# Recognition of KdgF by a helical minibinder

Target, the pectin degradation protein KdgF from Bacillota: MVIKENDAKVTVLSDLVTRTLMVHNDKMMMIRFDFKKGGIGDPHSHEIHDQVGYILSGKFELTCGGKTTIVETGDSYLANPGVVHGVVALEDGAILDVFTPIRDEFIV

Starting binder, 81 residues: SEEEELEALYERTQKRLRAFFERLRIKAIEEVDELVREGVISPEEGDEILDAIIRELNRIYWPIAVRLLNTFGRIRDRIRQ

This is the structural model for those sequences.
């Protein structure tokens, strides 16, 4: 499966954050989140999903498992099932997230 | 179902909480950007101030958002019993 950026479904989450549905199958899913400065990736946890994130651009304050870290372009993180995590954008930026198993609620 | 209604309630409540804190950030950016345009502070000073404001607002927002998440999780667990 190939998704061209212009064909990807974009969901507006707020004035400062959008979510783009990238490639997925029955087992794994790739999502891009685009942030304007001050945009919030809400704290959440997933009972069954592993999530990896990669900072495509920008600078974020990441809170994951109770630890707060500044992450920038090229950095990555892992949230195991049940781990509460979230971000705030300190600059305009983007994060690429991969979930396994897939997040059905993101398929629209 | 009760679980679906609970999830819908959580989502509405969480979105409202996020929207409130996002509005505070947007307003702070507008005000600081105006001070920079007026020459009251430098662009570098503006960036430092906004960085501090955004981080301090997140220190307030995060515990509230986590408490909301955990409270709804506990209610969900009781429904599943």
């Amino acid at each position: 499966m190939v998704i061209k950026e212009n064909d990807a479904k974009v969901t507006v989450l707020s004035d400062l954050v959008t979510r783009t549905l990238m490639v997925h199958n029955d087992k794994m899913m790739m999502i891009r989140f685009d942030f304007k400065k001050g945009g919030i990736g809400d704290p959440h946890s997933h009972e069954i999903h592993d999530q990896v994130g990669y900072i495509l651009s920008g600078k974020f304050e990441l809170t994951c498992g109770g630890k707060t870290t500044i992450v920038e372009t090229g950095d990555s993180y892992l949230a195991n099932p049940g781990v509460v995590h979230g971000v705030v954008a300190l600059e305009d930026g983007a994060i690429l997230d991969v979930f396994t198993p897939i997040r059905d609620e993101f398929i629209v | 179902s009760e679980e679906e209604e609970l999830e819908a309630l959580y989502e509405r409540t969480q979105k409202r909480l996020r929207a409130f804190f996002e509005r505070l950030r947007i307003k702070a950016i507008e005000e600081v950007d105006e001070l920079v345009r007026e020459g009251v502070i430098s662009p570098e000073e503006g960036d430092e101030i906004l960085d501090a404001i955004i981080r301090e607002l997140n220190r307030i927002y995060w515990p509230i958002a986590v408490r909301l998440l955990n409270t709804f999780g506990r209610i969900r667990d009781r429904i599943r019993q």

The site on KdgF was made of strands and the loops beside them. The binder's first helix lay against target L13, S14, L16, K37, G38, I40 and D42. Its second helix shared part of that surface and also reached target P43, H44, E61, T63, V84 to G86, V88 and L90. All structures and binding outcomes described here were computed, with no laboratory measurement behind them.

Each design introduced one or more substitutions into the current lead, which at the outset was the starting binder.

## 1. W62Y

Binder W62, in the second helix, spread its indole ring over target P43, T63, V84, H85 and G86. With tyrosine in its place, predicted binding was essentially unchanged, and the starting binder remained the current lead.

Y62 still rested on target P43 and T63 but no longer reached the stretch from V84 to G86. The extra area covered by tryptophan therefore seemed dispensable when a smaller aromatic ring filled the position.

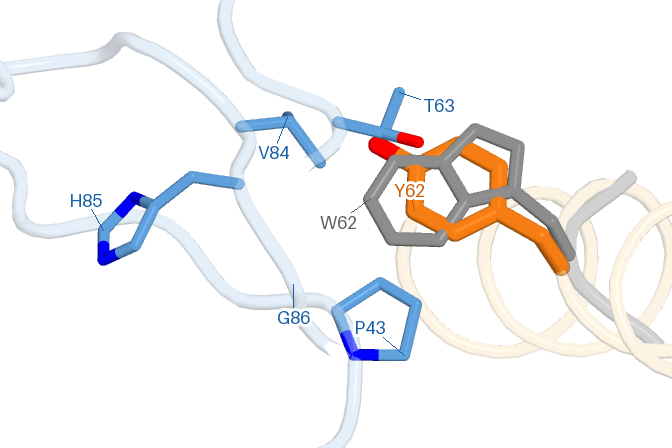
W62Y beside target P43, T63, V84, H85 and G86, with the old side chain in gray, the new one in orange and target residues in blue. Each close-up shows one of several predicted models, with close polar atoms joined by dashes; the text follows the consensus of the predictions, so the two can differ.

## 2. R18H+E22R

These positions lay one turn apart in the first helix. Binder R18 formed a salt bridge with target D42, hydrogen-bonded to the backbone of L13 and lay against I40. Binder E22 hydrogen-bonded to target S14 and touched L16 and I40. Predicted affinity decreased sharply, and the pair was discarded.

The complex could not be modelled reliably, so the new contacts were unknown. Histidine is shorter than arginine and usually neutral, while E22R reverses a charge. Either could have disrupted this polar cluster, and the design did not separate their effects.

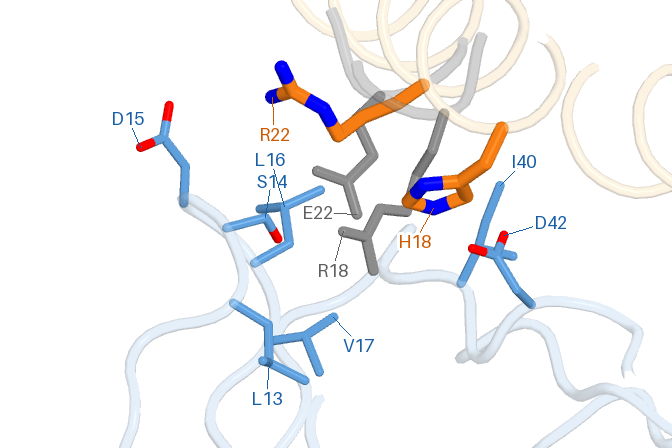
R18H+E22R near target L13, S14, L16, I40 and D42.

## 3. R25W

Binder R25, further along the first helix, hydrogen-bonded to the backbone of target G38 and leaned on G38 and I40. The modelled interface neither improved nor deteriorated appreciably, so the substitution was not kept.

W25 hydrogen-bonded to the backbone of target K37 and lay over K37 and G38. Binder E22 gained a hydrogen bond to the target I40 backbone, and binder D51 a salt bridge with target K37. In exchange, binder I29, I54 and R55 lost their links to target K37, L90 and E61, respectively. The gains and losses may have balanced, and position 25 did not appear to need a positive charge.

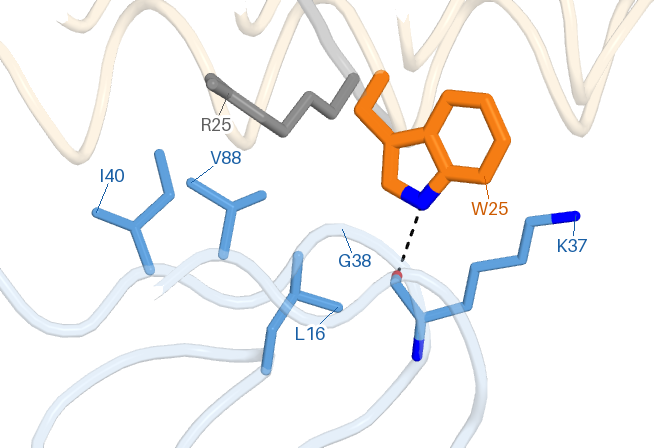
R25W with target L16, K37, G38, I40 and V88.

## 4. E22N

This design altered only binder E22, the residue that hydrogen-bonded to target S14 and lay against L16 and I40. It was expected to be a far weaker binder and was set aside.

No dependable binding arrangement emerged. Asparagine can form hydrogen bonds, but it is one carbon shorter than glutamate and uncharged. Glutamate's reach, its carboxylate or both probably mattered here. That would also fit the result of design 2, in which arginine occupied this position.

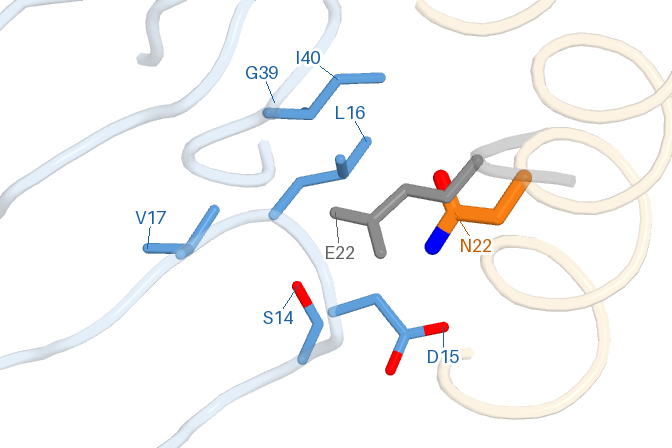
E22N facing target S14, D15, L16, V17, G39 and I40.

## 5. R18Q

Glutamine replaced binder R18, which had paired with target D42 and contacted I40 and the L13 backbone. Predicted affinity held about level, and the current lead was retained.

Q18 only grazed target S14, I40 and D42, and binder Q14 no longer pressed against D42. Binder E22 gained a hydrogen bond to the backbone of target D15, although this placed two negative charges close together. The R18 salt bridge thus appeared less important than it looked. This made E22R the likelier source of the loss in design 2, though histidine at 18 was never tested alone.

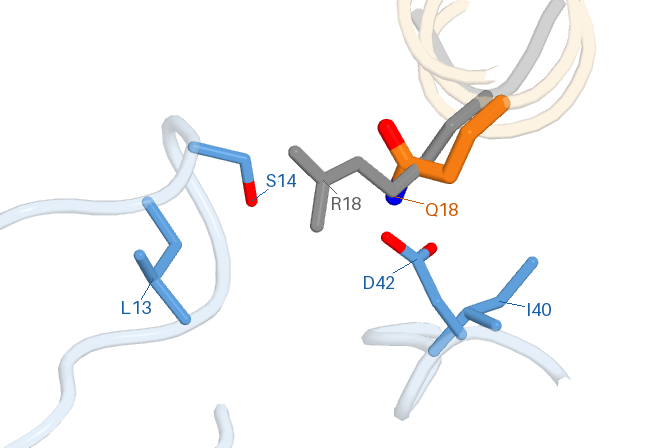
R18Q near target L13, S14, I40 and D42.

## 6. I29M

Binder I29, in the first helix, rested against target K37. Predicted binding was weaker with methionine, and isoleucine stayed.

The binder's placement became uncertain, leaving no contacts to explain the result. A lysine offers a hydrocarbon stem as well as a charged tip, and compact, branched isoleucine may have fitted against it better than the longer, more flexible methionine.

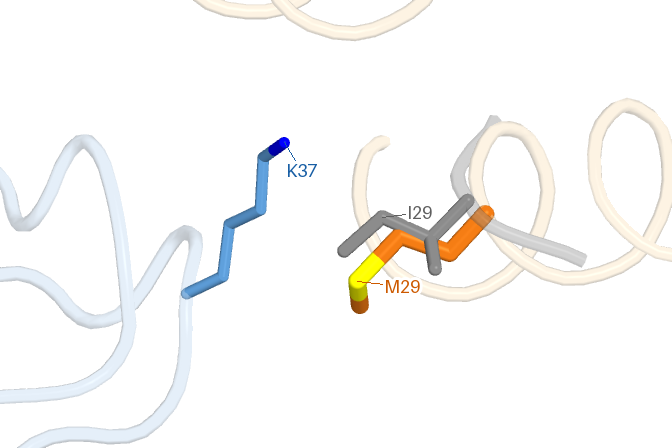
I29M next to target K37.

## 7. A65F

The methyl group of binder A65, in the second helix, touched target P43. With phenylalanine there, the modelled interface deteriorated severely, and the substitution was dropped.

The model gave no trustworthy position for the binder. An alanine that touches its partner often marks a point of close approach, so the likely explanation was that a phenyl ring had no room between the helix and the target's P43 loop.

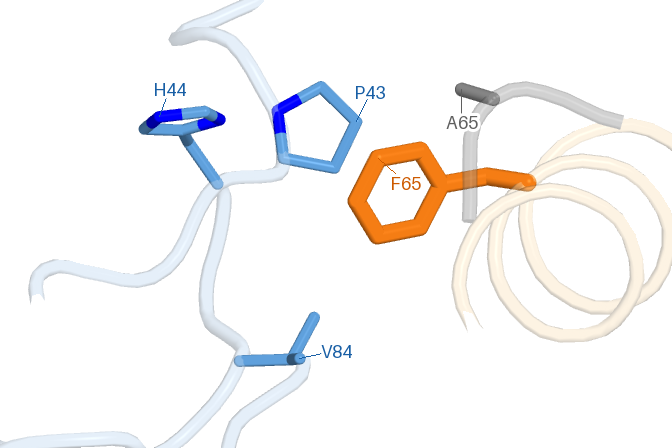
A65F beside target P43, H44 and V84.

## 8. R55V+N58E

In the second helix, binder R55 formed a salt bridge with target E61 and lay on L90, while binder N58 touched target V88. The design was expected to be a weaker binder, and neither substitution was carried forward.

V55 touched target E61 without being able to pair with its charge, and it no longer reached L90. E58 remained on target V88. Elsewhere, binder E22 gained a hydrogen bond to the target I40 backbone, and binder D77 came near the like charge of target E47. Removing a positive charge and adding a negative one near target E61 may have been unfavorable, but neither substitution could be blamed individually.

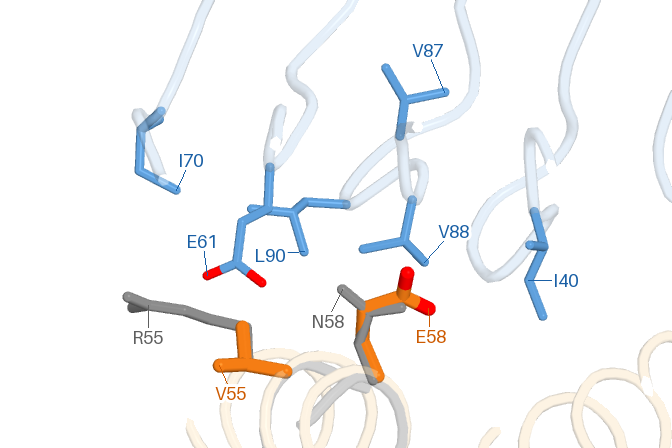
R55V+N58E with target I40, E61, I70, V87, V88 and L90.

## 9. R76E

Binder R76, toward the end of the second helix, made only glancing contact with target E47. Reversing its charge left predicted binding much as it had been, and the current lead stood.

E76 had no persistent partner on the target. Binder Q14 also stopped resting on target D42, a distant change with no evident cause. Position 76 was probably too peripheral for its charge to matter much.

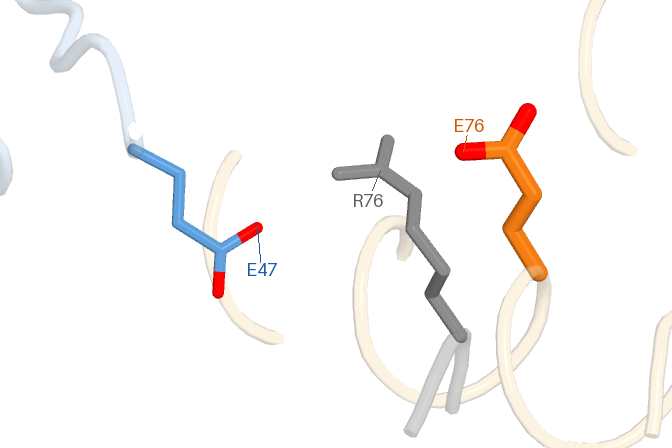
R76E near target E47.

## 10. I54P

Binder I54, in the second helix, nestled among target K37, G38, V88 and L90. Predicted affinity decreased steeply with proline, which was rejected.

No reliable complex was obtained. Proline lacks the backbone NH needed for helical hydrogen bonding and tends to kink a helix. It also removed a branched side chain from a largely nonpolar patch, so the loss could have reflected a distorted helix, poorer packing or both.

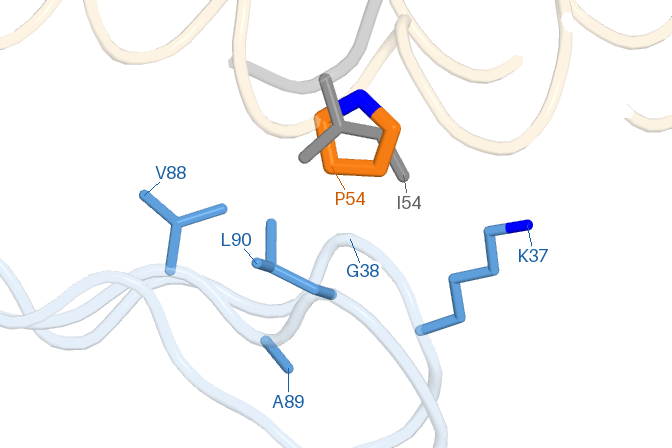
I54P among target K37, G38, V88, A89 and L90.

## 11. Q14H

Binder Q14, in the first helix, lay against target D42 and hydrogen-bonded to it. The histidine design was expected to bind about as well as the current lead and did not replace it.

H14 kept the contact with target D42 but not the hydrogen bond, and binder R18 lost touch with target I40. Neither interaction seemed to contribute much.

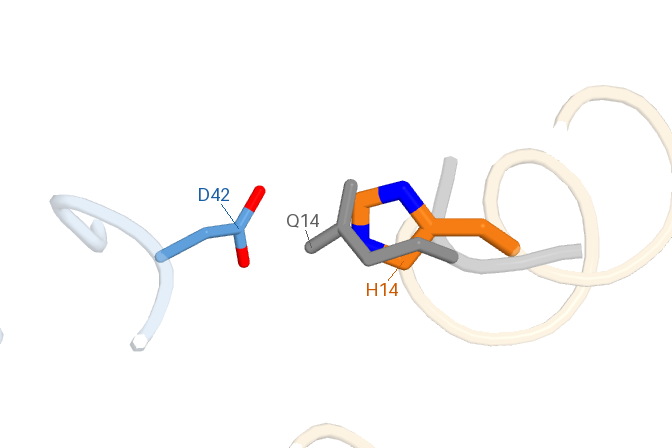
Q14H against target D42.

## 12. Q14N+L69F

This design shortened binder Q14, the hydrogen-bonding partner of target D42, and enlarged binder L69, which sat against target H44 and V84. Predicted binding was much weaker, and both substitutions were abandoned.

The binding geometry could not be established with confidence. Design 11 had tolerated losing the hydrogen bond at position 14, which cast suspicion on L69F. Like A65F, it might have crowded the target loop carrying P43 and H44, although an effect of asparagine could not be excluded.

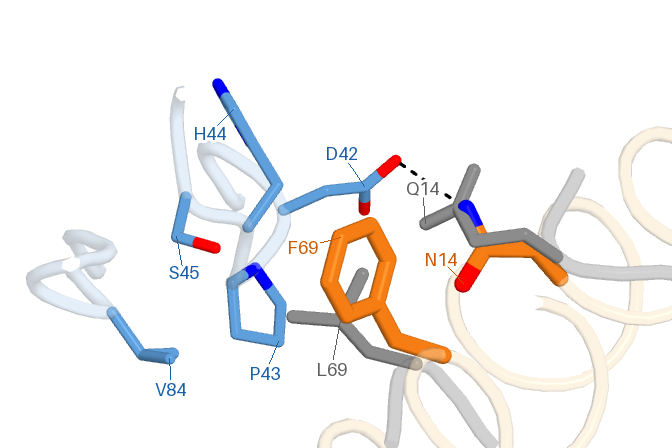
Q14N+L69F with target D42, P43, H44, S45 and V84.

## 13. L50E

Binder L50, in the second helix, made a nonpolar contact with target K37. Predicted affinity increased with glutamate, and this design became the current lead.

E50 still lay against target K37 and now also formed a salt bridge with it. Glutamate's methylene groups can meet a lysine's stem while its carboxylate meets the positive tip. The gain most likely came from adding a charge pair while preserving the existing contact.

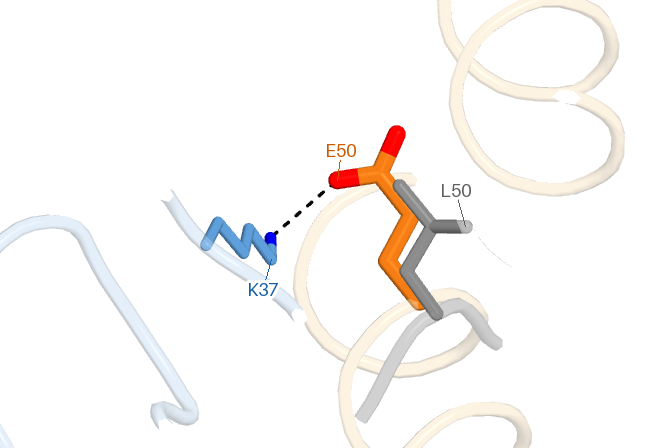
L50E beside target K37.

## 14. R25K+W62I

In the current lead, which now carried E50, binder R25 lay on target G38 and I40, and binder W62 covered target P43, T63 and V84 to G86. The modelled interface deteriorated with these two substitutions, so L50E alone was retained.

K25 touched target G38 and hydrogen-bonded to its backbone. I62 contacted target P43 and V88 but left T63 and V84 to G86, while binder I54 lost target V88 and L90. New salt bridges, from binder D51 to target K37 and from binder R80 to target E47, apparently did not compensate. Position 62 may have needed an aromatic ring, but lysine at 25 could also have contributed.

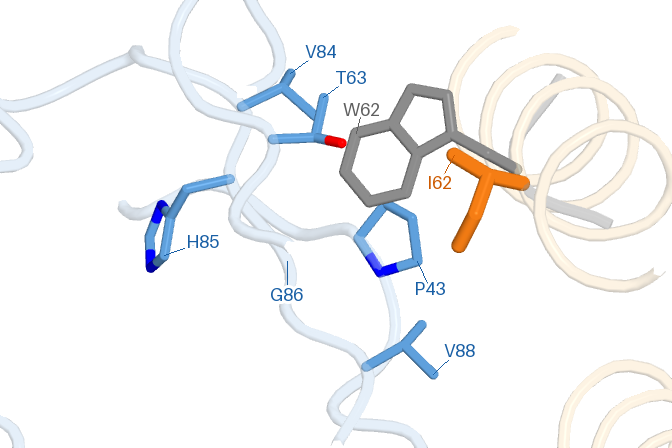
W62I with target P43, T63, V84, H85, G86 and V88.

## 15. Y61H+V66A

Binder Y61 lay on target I40 and hydrogen-bonded to D42, and binder V66 touched target P43. Shrinking both second-helix side chains made little difference to predicted affinity, and the current lead was kept.

H61 stayed on target I40 without the hydrogen bond, and A66 had no lasting target contact. Binder Q14 lost target D42, and binder R18 its bond to the target L13 backbone. Meanwhile, binder D47 formed a salt bridge with target K37. Either the lost interactions were minor or this additional charge pair offset them.

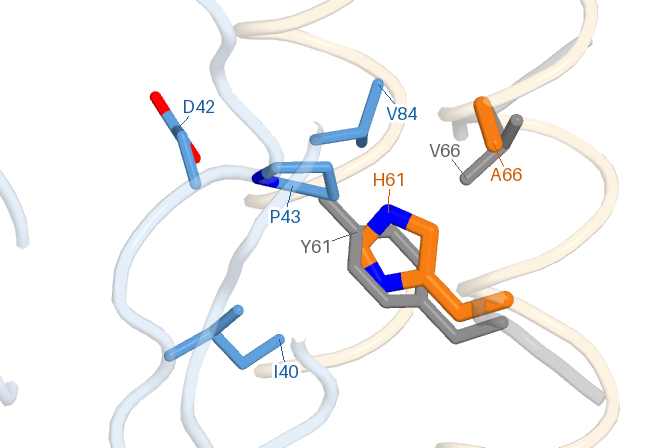
Y61H+V66A near target I40, D42, P43 and V84.

## 16. R25M+W62Y

Methionine replaced binder R25, which rested on target G38 and I40, and tyrosine replaced binder W62, which spanned target P43, T63 and V84 to G86. The design was expected to be a much stronger binder and became the current lead, with E50 retained.

M25 lay on target G38, and Y62 on target P43 and T63. Binder Q14 lost its hydrogen bond to target D42. These sparser contacts did not explain the gain. Methionine might have suited the exposed glycine surface while removing a positive charge near target K37, although uncharged tryptophan had brought no benefit there. W62Y had been neutral in the starting binder, but R25M was never tested alone, so the improvement belonged to the pair in the presence of E50.

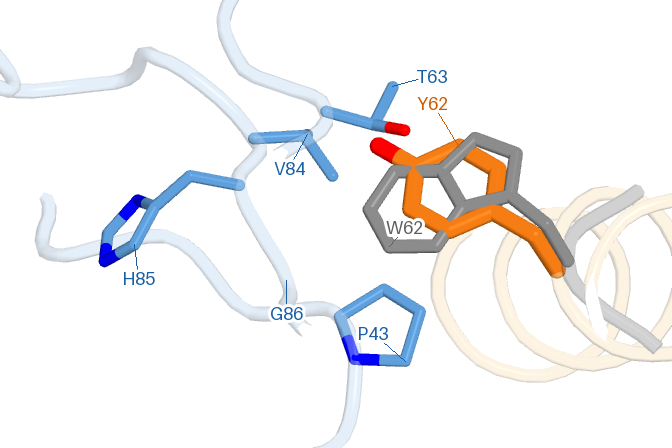
W62Y with target P43, T63, V84, H85 and G86.

## The resulting binder

The best design overall was R25M+L50E+W62Y. Its predicted binding was far stronger than that of the starting binder, and its interface was modelled with confidence.

Final sequence: SEEEELEALYERTQKRLRAFFERLMIKAIEEVDELVREGVISPEEGDEIEDAIIRELNRIYYPIAVRLLNTFGRIRDRIRQ

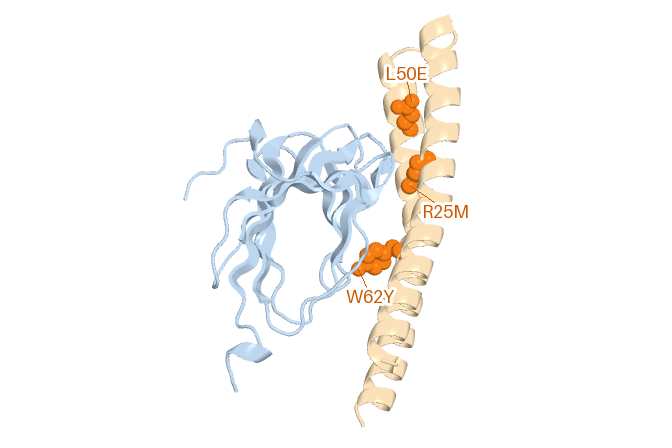
The whole final complex, with the target in pale blue, the binder in pale orange and the side chains that differ from the start as orange spheres.

## What KdgF wants from a binder

Around target K37, the predictions favored glutamate at binder position 50 to pair with the charge, isoleucine at 29 against the side chain, and isoleucine at 54 reaching across to target G38, V88 and L90. They also favored keeping glutamate at 22, facing target S14, L16 and I40. Methionine at 25 over target G38 and tyrosine at 62 on target P43 and T63 were favored as a combination, with a small alanine at 65 beside target P43. Binder positions 14, 18, 61, 66 and 76 tolerated the particular changes in designs 5, 9, 11 and 15, suggesting that no single polar bond to target D42 was essential.

The predictions argued against asparagine at binder position 22, methionine at 29, proline at 54 and a bulky ring at 65. On the less direct evidence of paired substitutions, they also discouraged arginine at 22, phenylalanine at 69, giving up the aromatic ring at 62 and making positions 55 and 58 more negative near target E61.